# An antibody Fv against a Phytophthora kernoviae UPF0029 domain-containing protein

Target: MAIIRRSGVKLGPGGLIRAYGAAAQEVLEQAEIIDKVPTQFLRVRTSFSYVDVVKRACEHFTAEFVSQEFTQDATFTLSVPVHNTTQFVDFVKTKSSGRVEVEEL

Starting Fv, numbered sequentially along each chain (HC and LC mark its residues; all others are the target's): VH: QVQLQQSGAELVRAGSSVKMSCKASGYTRTLEYFNWVKQRPGQGLEWIGYIVPQSGYTSYNEKFKGKTTLTVDRSSSTAYMQLRSLTSEDAAVYFCARHTITFGPNSYYEETSWGQGTTLTVSS VL: DIQMTQTTSSLSASLGDRVTISCRASQDIFNDLNWYQQKPDGTVKLLIYYAKRLQSGVPSRFSGSGSGTDYSLTISNLEHEDIATYFCQQDLNGVYTFGGGTKLEIK

Backbone model:
Amino acid sequence: MAIIRRSGVKLGPGGLIRAYGAAAQEVLEQAEIIDKVPTQFLRVRTSFSYVDVVKRACEHFTAEFVSQEFTQDATFTLSVPVHNTTQFVDFVKTKSSGRVEVEEL
Amino acid sequence: QVQLQQSGAELVRAGSSVKMSCKASGYTRTLEYFNWVKQRPGQGLEWIGYIVPQSGYTSYNEKFKGKTTLTVDRSSSTAYMQLRSLTSEDAAVYFCARHTITFGPNSYYEETSWGQGTTLTVSS
Amino acid sequence: DIQMTQTTSSLSASLGDRVTISCRASQDIFNDLNWYQQKPDGTVKLLIYYAKRLQSGVPSRFSGSGSGTDYSLTISNLEHEDIATYFCQQDLNGVYTFGGGTKLEIK
Repeated sequence: MAIIRRSGVKLGPGGLIRAYGAAAQEVLEQAEIIDKVPTQFLRVRTSFSYVDVVKRACEHFTAEFVSQEFTQDATFTLSVPVHNTTQFVDFVKTKSSGRVEVEEL
Repeated sequence: QVQLQQSGAELVRAGSSVKMSCKASGYTRTLEYFNWVKQRPGQGLEWIGYIVPQSGYTSYNEKFKGKTTLTVDRSSSTAYMQLRSLTSEDAAVYFCARHTITFGPNSYYEETSWGQGTTLTVSS
Repeated sequence: DIQMTQTTSSLSASLGDRVTISCRASQDIFNDLNWYQQKPDGTVKLLIYYAKRLQSGVPSRFSGSGSGTDYSLTISNLEHEDIATYFCQQDLNGVYTFGGGTKLEIK
């Protein structure tokens, strides 16, 4: 089957619509197919000095901000593609020397 | 564009202290960093530190930790910088710059606005 | 800890020219780099953030490029209003560092 496969459940700005198959009926379906990627929620806690590290990780790994809480530190709930989660965590830990805390929800 | 209004020029005696202000007009709803930047005549920009009004969190350039204290009055949206033990090396223009981050459902937006600067002259 | 170097302290160019201003970081800063313009009257504004992103209201003749340790600001089709000093600045790890600045003059 030459149909473009949906791989996620989340839709965001710039979502990808893919055409599939040579069948004329499937051309309309391909125009409505949105690239969906499985995601999971992470809670990230950090000092305000490392908020930029979290922002960049979200951009690099296609994570999205779900909610934020700013108290003594910054706490984010993020939606992260499952296949990017290991890289996301490695990135924030490396760039912050372990100062950014990440919890899978 | 949000405007920052800094307090007026200061002429202060060496050895004393000065406190200058930076007031944000308009709105902000999320994360704010009030940065302070020093510029001596004919020289480049030097970062002093910032304060986050929501928590009081500060980050300082190590060079300025003994020289400066950053505070904020959140109810008036005003950031303050105190310089102590003034010497001729402290004579400069001091800028505040407000960096804001607004988080939306699928993205974030950043803005940075600069104040007009406060000129500090130190007399002997 | 991170040092930012702008080796060219001044440039002269003609109206309509294209100029490139360089900035080097002492270590990888992962595109956490901003460009600021300071006009002769002292006013400062943000031009470019995250190495390549144009701030709202800034003319498209300004562009940023680079990665890792090497970054550039390009100004195309120079105009008289572009007479200014240009500073790069890194903001990795909550401690900010400016480059020494590059003064641009129009012949």

Every structure and binding outcome here is computed, not measured.

## The rim and the aromatic contacts

Round 1 puts phenylalanine in place of HC Tyr57, valine in place of LC Arg53 and isoleucine in place of LC Asp91. The originals respectively cover Ser47 and Phe48 while hydrogen-bonding to Ser49, pair with Glu59, and sit near like-charged Asp52. This binder is predicted to engage about as tightly as the starting design, which remains the incumbent. Lost polar bonds may offset reduced charge repulsion.

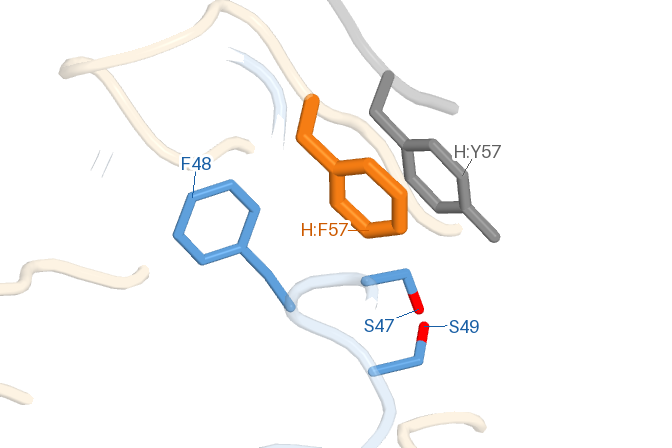
Phenylalanine in place of HC Tyr57 beside Ser47, Phe48 and Ser49, with the old side chain gray, the new orange and the target blue. These views use one predicted model apiece and draw its polar contacts as dashes; a bond that most other predictions lack is treated as absent in the text.

Round 2 puts tyrosine in place of HC Thr30, phenylalanine in place of HC Ser59 and tryptophan in place of LC Tyr50. The first two originals graze Phe70 and Ser49; the third lies against Arg56. The predicted outcome against the incumbent is a loss. The larger rings add no packing partners, and HC Tyr57 loses Ser47 and Ser49, suggesting that bulk disturbs the fit.

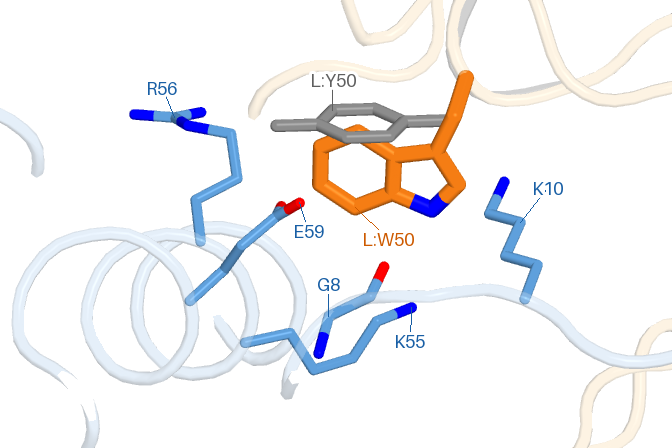
Tryptophan in place of LC Tyr50 near Lys55, Arg56 and Glu59, with the old binder overlaid on the new pose.

Round 3 puts valine in place of HC Tyr33, which contacts Phe48 and hydrogen-bonds to its backbone, and asparagine in place of HC Tyr108, which contacts Lys55, Arg56, Glu59 and Phe65. According to the model, the pair likely diminishes binding greatly. No reliable pose emerges, so either missing ring could be responsible.

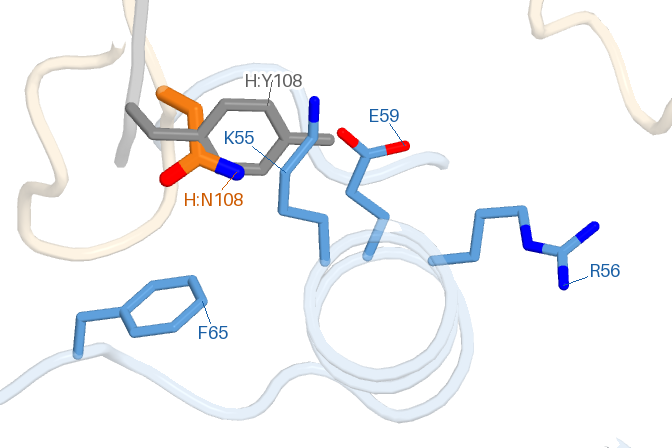
Asparagine in place of HC Tyr108, with Lys55, Arg56, Glu59 and Phe65.

Round 4 puts glutamine in place of HC Asn106, tyrosine in place of LC Asp32 and alanine in place of LC Gly94. The originals respectively skim Glu64, salt-bridge to Arg56 and bond backbone to backbone with Ser49. The variant is computed to engage less strongly than the incumbent. LC Tyr32 rests on Asp52 and Arg56, perhaps too little to repay the lost salt bridge and backbone bond.

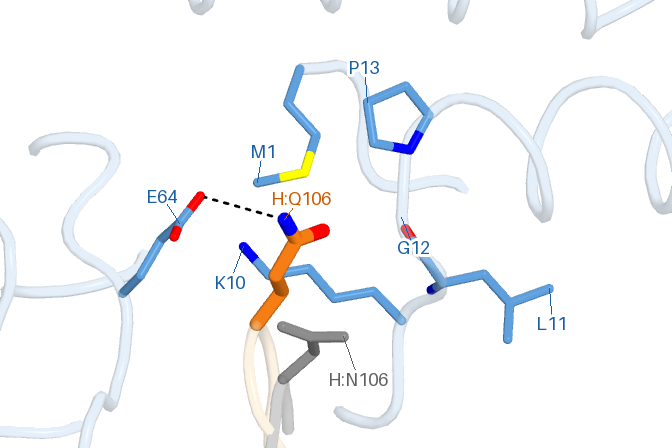
Glutamine in place of HC Asn106 near Leu11 and Glu64.

Round 5 puts aspartate in place of HC Tyr33 and phenylalanine in place of HC Tyr57, both on Phe48, and glutamine in place of HC Gly104, which brushes Phe65. Binding would probably be severely compromised. HC Asp33 holds no lasting contact. Since HC Phe57 also appeared in the neutral round 1, suspicion falls mainly on losing the ring and hydrogen bond of HC Tyr33.

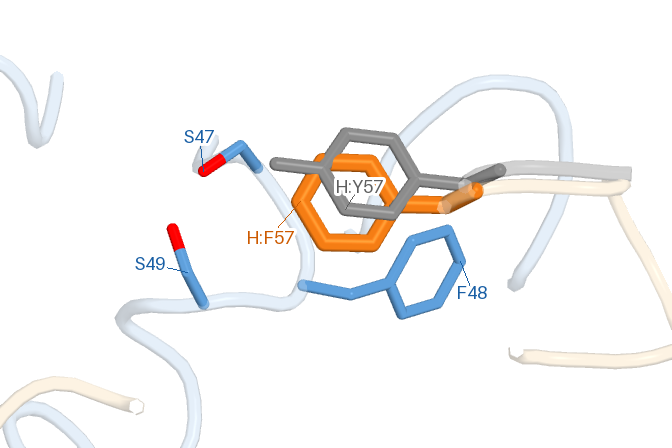
Phenylalanine in place of HC Tyr57, with Ser47, Phe48 and Ser49.

## The hydrophobic patch around Phe65 and Phe70

Round 6 puts glycine in place of HC Leu31, glutamine in place of HC Phe103 and arginine in place of HC Tyr108. The leucine touches Phe48, Val51 and Phe70; the phenylalanine Phe65, Gln68, Phe70 and Phe76; the tyrosine the Lys55 helix. This binder is predicted to engage far less tightly than the incumbent. The model cannot place it with confidence, plausibly because so much nonpolar surface disappears.

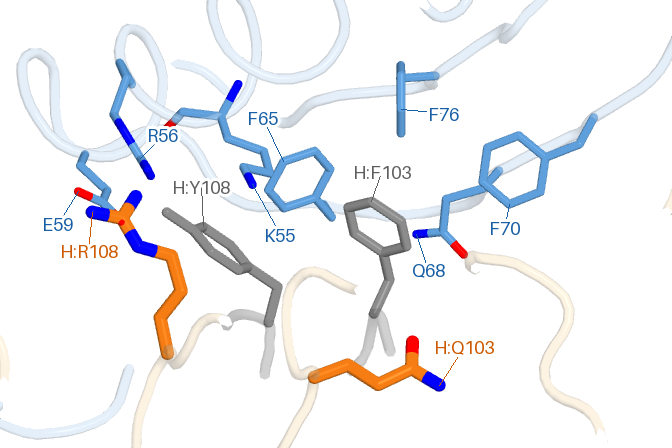
Arginine in place of HC Tyr108 and glutamine in place of HC Phe103, overlaid on the earlier pose near Lys55, Glu59, Phe65 and Phe70.

Round 7 puts tyrosine in place of HC Gln54, isoleucine in place of HC Phe103 and tryptophan in place of LC Asn93. The HC originals both contact Phe70, and the asparagine contacts Tyr50. The computed outcome is a large loss. HC Tyr54 keeps Phe70 and LC Trp93 adds Lys95, but HC Ile103 no longer reaches Phe70. The patch may need an aromatic ring's breadth, beyond simple hydrophobicity.

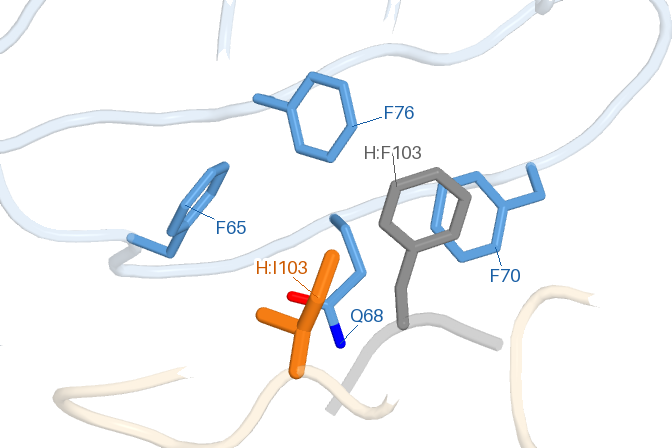
Isoleucine in place of HC Phe103 among Phe65, Gln68, Phe70 and Phe76.

## The third CDRs and the charged helix

Round 8 puts leucine in place of HC Ile101, glutamate in place of HC Tyr108 and aspartate in place of LC Asn93. The HC originals lie against Lys55, the asparagine against Tyr50. The model says these changes likely have little effect on binding. The pose shifts, HC Leu101 adds Val51, and HC Glu108 sits by like-charged Glu59. HC Tyr108 thus seems replaceable, pointing toward HC Tyr33 in round 3.

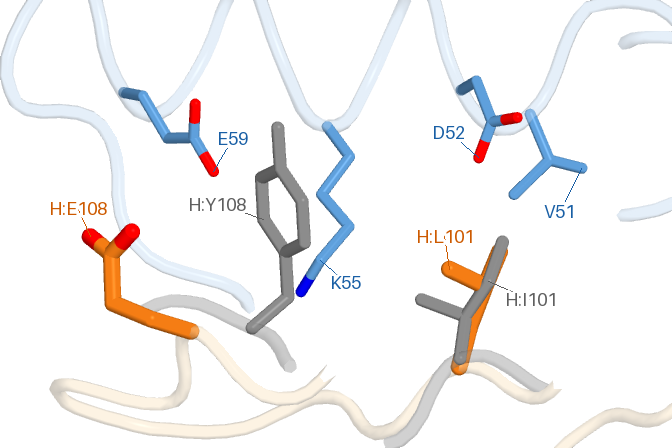
Glutamate in place of HC Tyr108 and leucine in place of HC Ile101 near Val51, Lys55 and Glu59, with the old binder overlaid on the new pose.

Round 9 puts isoleucine in place of both HC Tyr57 and HC Pro105, and valine in place of LC Gly94. The tyrosine and glycine bond to Ser49; the proline grazes Glu64 and Phe65. The variant is predicted to engage about as strongly as the incumbent. HC Ile57 meets Phe48 and Gln72, and LC Val94 meets Tyr50, so packing may compensate for the lost hydrogen bonds.

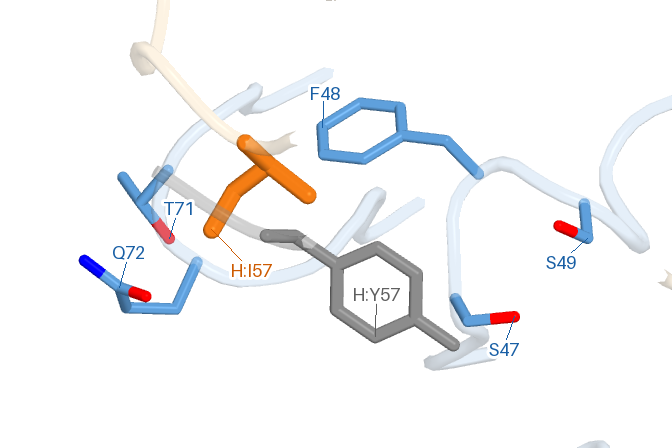
Isoleucine in place of HC Tyr57 near Phe48, Ser49 and Gln72.

Round 10 puts arginine in place of both HC His99, which skims Lys55, and HC Pro105, at the edge of Glu64 and Phe65. Binding would probably be improved, and this design becomes the incumbent. HC Arg99 salt-bridges to Asp52, despite nearby Lys55. HC Arg105 bonds to the Phe65 backbone, and unlike proline it has an amide hydrogen to offer. Either change may drive the gain.

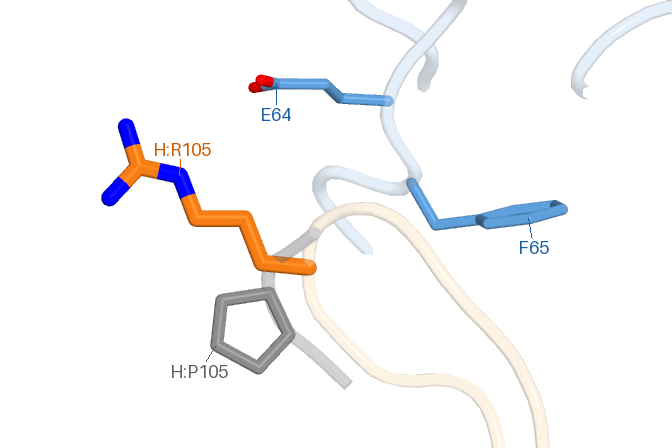
Arginine in place of HC Pro105 beside Glu64 and Phe65.

Round 11 puts glycine in place of HC Asn106, phenylalanine in place of HC Tyr108 and aspartate in place of LC Asn93. The originals respectively brush Glu64, contact Lys55 and Glu59, and touch Tyr50. This binder is expected to engage about as tightly as the incumbent, which stays. LC Asp93 pairs with Arg56, perhaps offsetting the loss of the HC hydrogen bonds to Glu59 and Phe65.

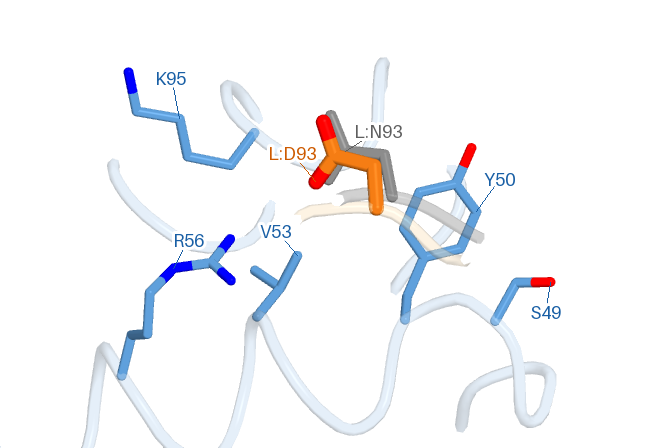
Aspartate in place of LC Asn93 near Tyr50, Val53 and Arg56.

Round 12 puts threonine in place of HC Gly104, serine in place of HC Asn106 and glycine in place of HC Ser107, all only fringing Glu64 or Phe65. The predicted outcome is a gain, and all three are carried forward. Their own contacts do not explain it. HC Arg105 now leans on Glu64, so the loop may sit better.

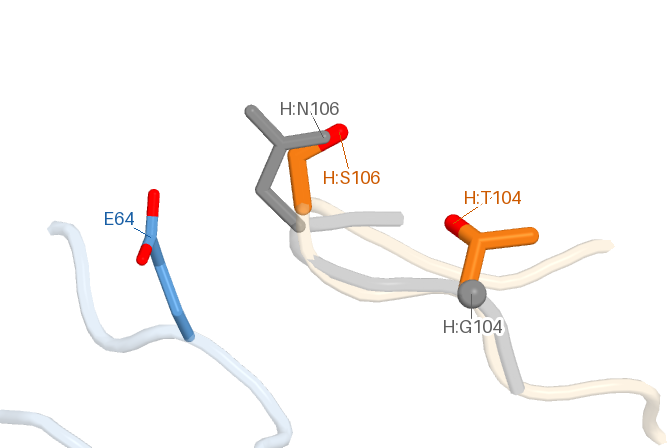
Threonine in place of HC Gly104 and serine in place of HC Asn106 near Glu64.

## The surface from Phe48 to Arg56

Round 13 puts isoleucine in place of HC Tyr33 on Phe48, proline in place of LC Asp91 near Asp52, and glutamate in place of LC Gly94, backbone-bonded to Ser49. By the model's account, the set likely diminishes binding sharply. LC Glu94 gains a salt bridge to target Arg99, but HC Ile33 has no stable contact, again implicating the missing tyrosine.

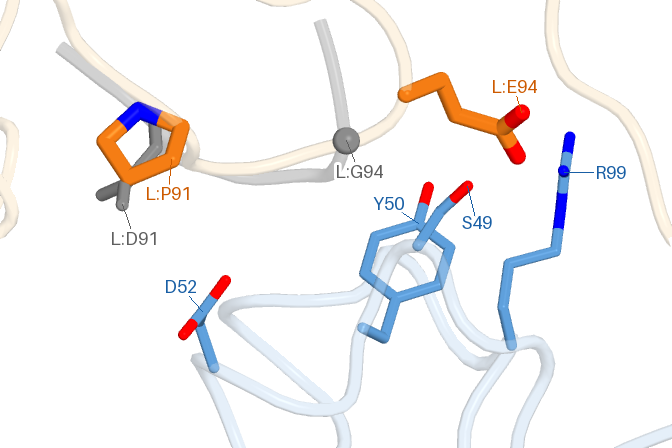
Glutamate in place of LC Gly94 and proline in place of LC Asp91, with target Ser49, Asp52 and Arg99.

Round 14 puts phenylalanine in place of HC Tyr108, asparagine in place of LC Asp32 and tyrosine in place of LC Asn93. The originals respectively hydrogen-bond to Glu59, salt-bridge to Arg56 and touch Tyr50. The variant is computed to engage more strongly and becomes the incumbent. LC Tyr93 spans Tyr50, Val53 and Lys95, while LC Phe30 gains Phe91. This broader packing plausibly outweighs the lost polar bonds.

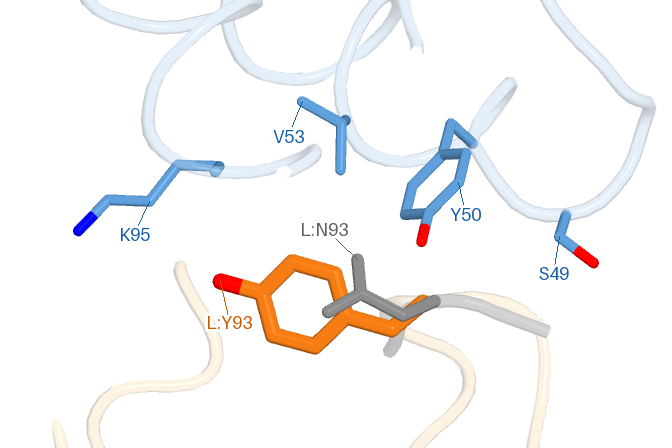
Tyrosine in place of LC Asn93 against Tyr50, Val53 and Lys95.

Round 15 puts methionine in place of HC Leu31, which contacts Phe48, Val51 and Phe70, and alanine in place of HC Glu110, which pairs with Lys55 near Asp52. Binding would probably be compromised. HC Met31 misses Val51 and HC Ala110 loses the salt bridge; either could account for the drop.

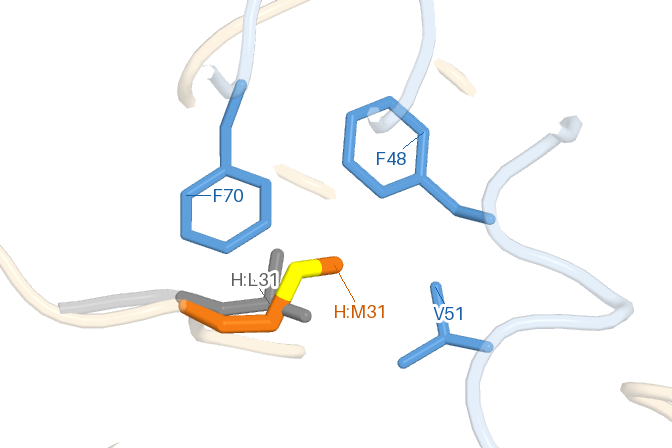
Methionine in place of HC Leu31 beside Phe48, Val51 and Phe70.

## What the target wants

The best design combines rounds 10, 12 and 14 and is predicted, in a confident pose, to bind far better than the start: VH: QVQLQQSGAELVRAGSSVKMSCKASGYTRTLEYFNWVKQRPGQGLEWIGYIVPQSGYTSYNEKFKGKTTLTVDRSSSTAYMQLRSLTSEDAAVYFCARRTITFTRSGFYEETSWGQGTTLTVSS VL: DIQMTQTTSSLSASLGDRVTISCRASQDIFNNLNWYQQKPDGTVKLLIYYAKRLQSGVPSRFSGSGSGTDYSLTISNLEHEDIATYFCQQDLYGVYTFGGGTKLEIK

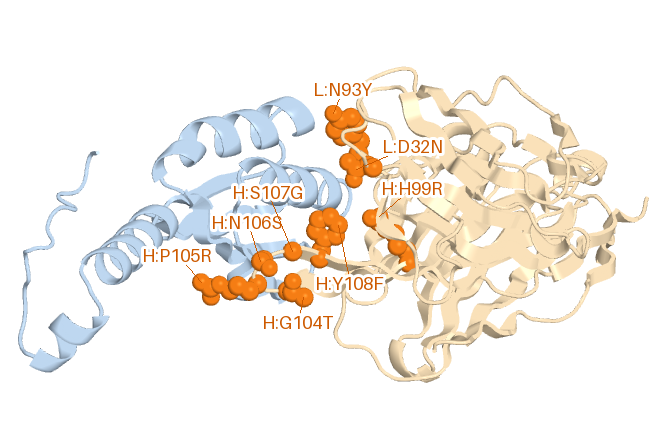
The final complex, target pale blue and binder pale orange, with changed side chains as orange spheres.

The predictions favor nonpolar cover for the target's exposed phenylalanines: tyrosine at HC 33 on Phe48, branched leucine at HC 31 between Phe48, Val51 and Phe70, and an aromatic ring at HC 103 across Phe65, Phe70 and Phe76. On the LC side, they favor Tyr93 and Phe30 against the Tyr50 and Lys95 surface.

They also favor matched charges, with HC Arg99 at Asp52, HC Glu110 at Lys55 and HC Arg105 at Glu64, where its backbone also bonds to Phe65. HC 57 and HC 108 appear more tolerant. They disfavor replacing HC Tyr33 or HC Phe103 with smaller, nonaromatic residues, and adding bulk that finds no new partner. Because every round bundles changes, each single-residue preference remains an inference.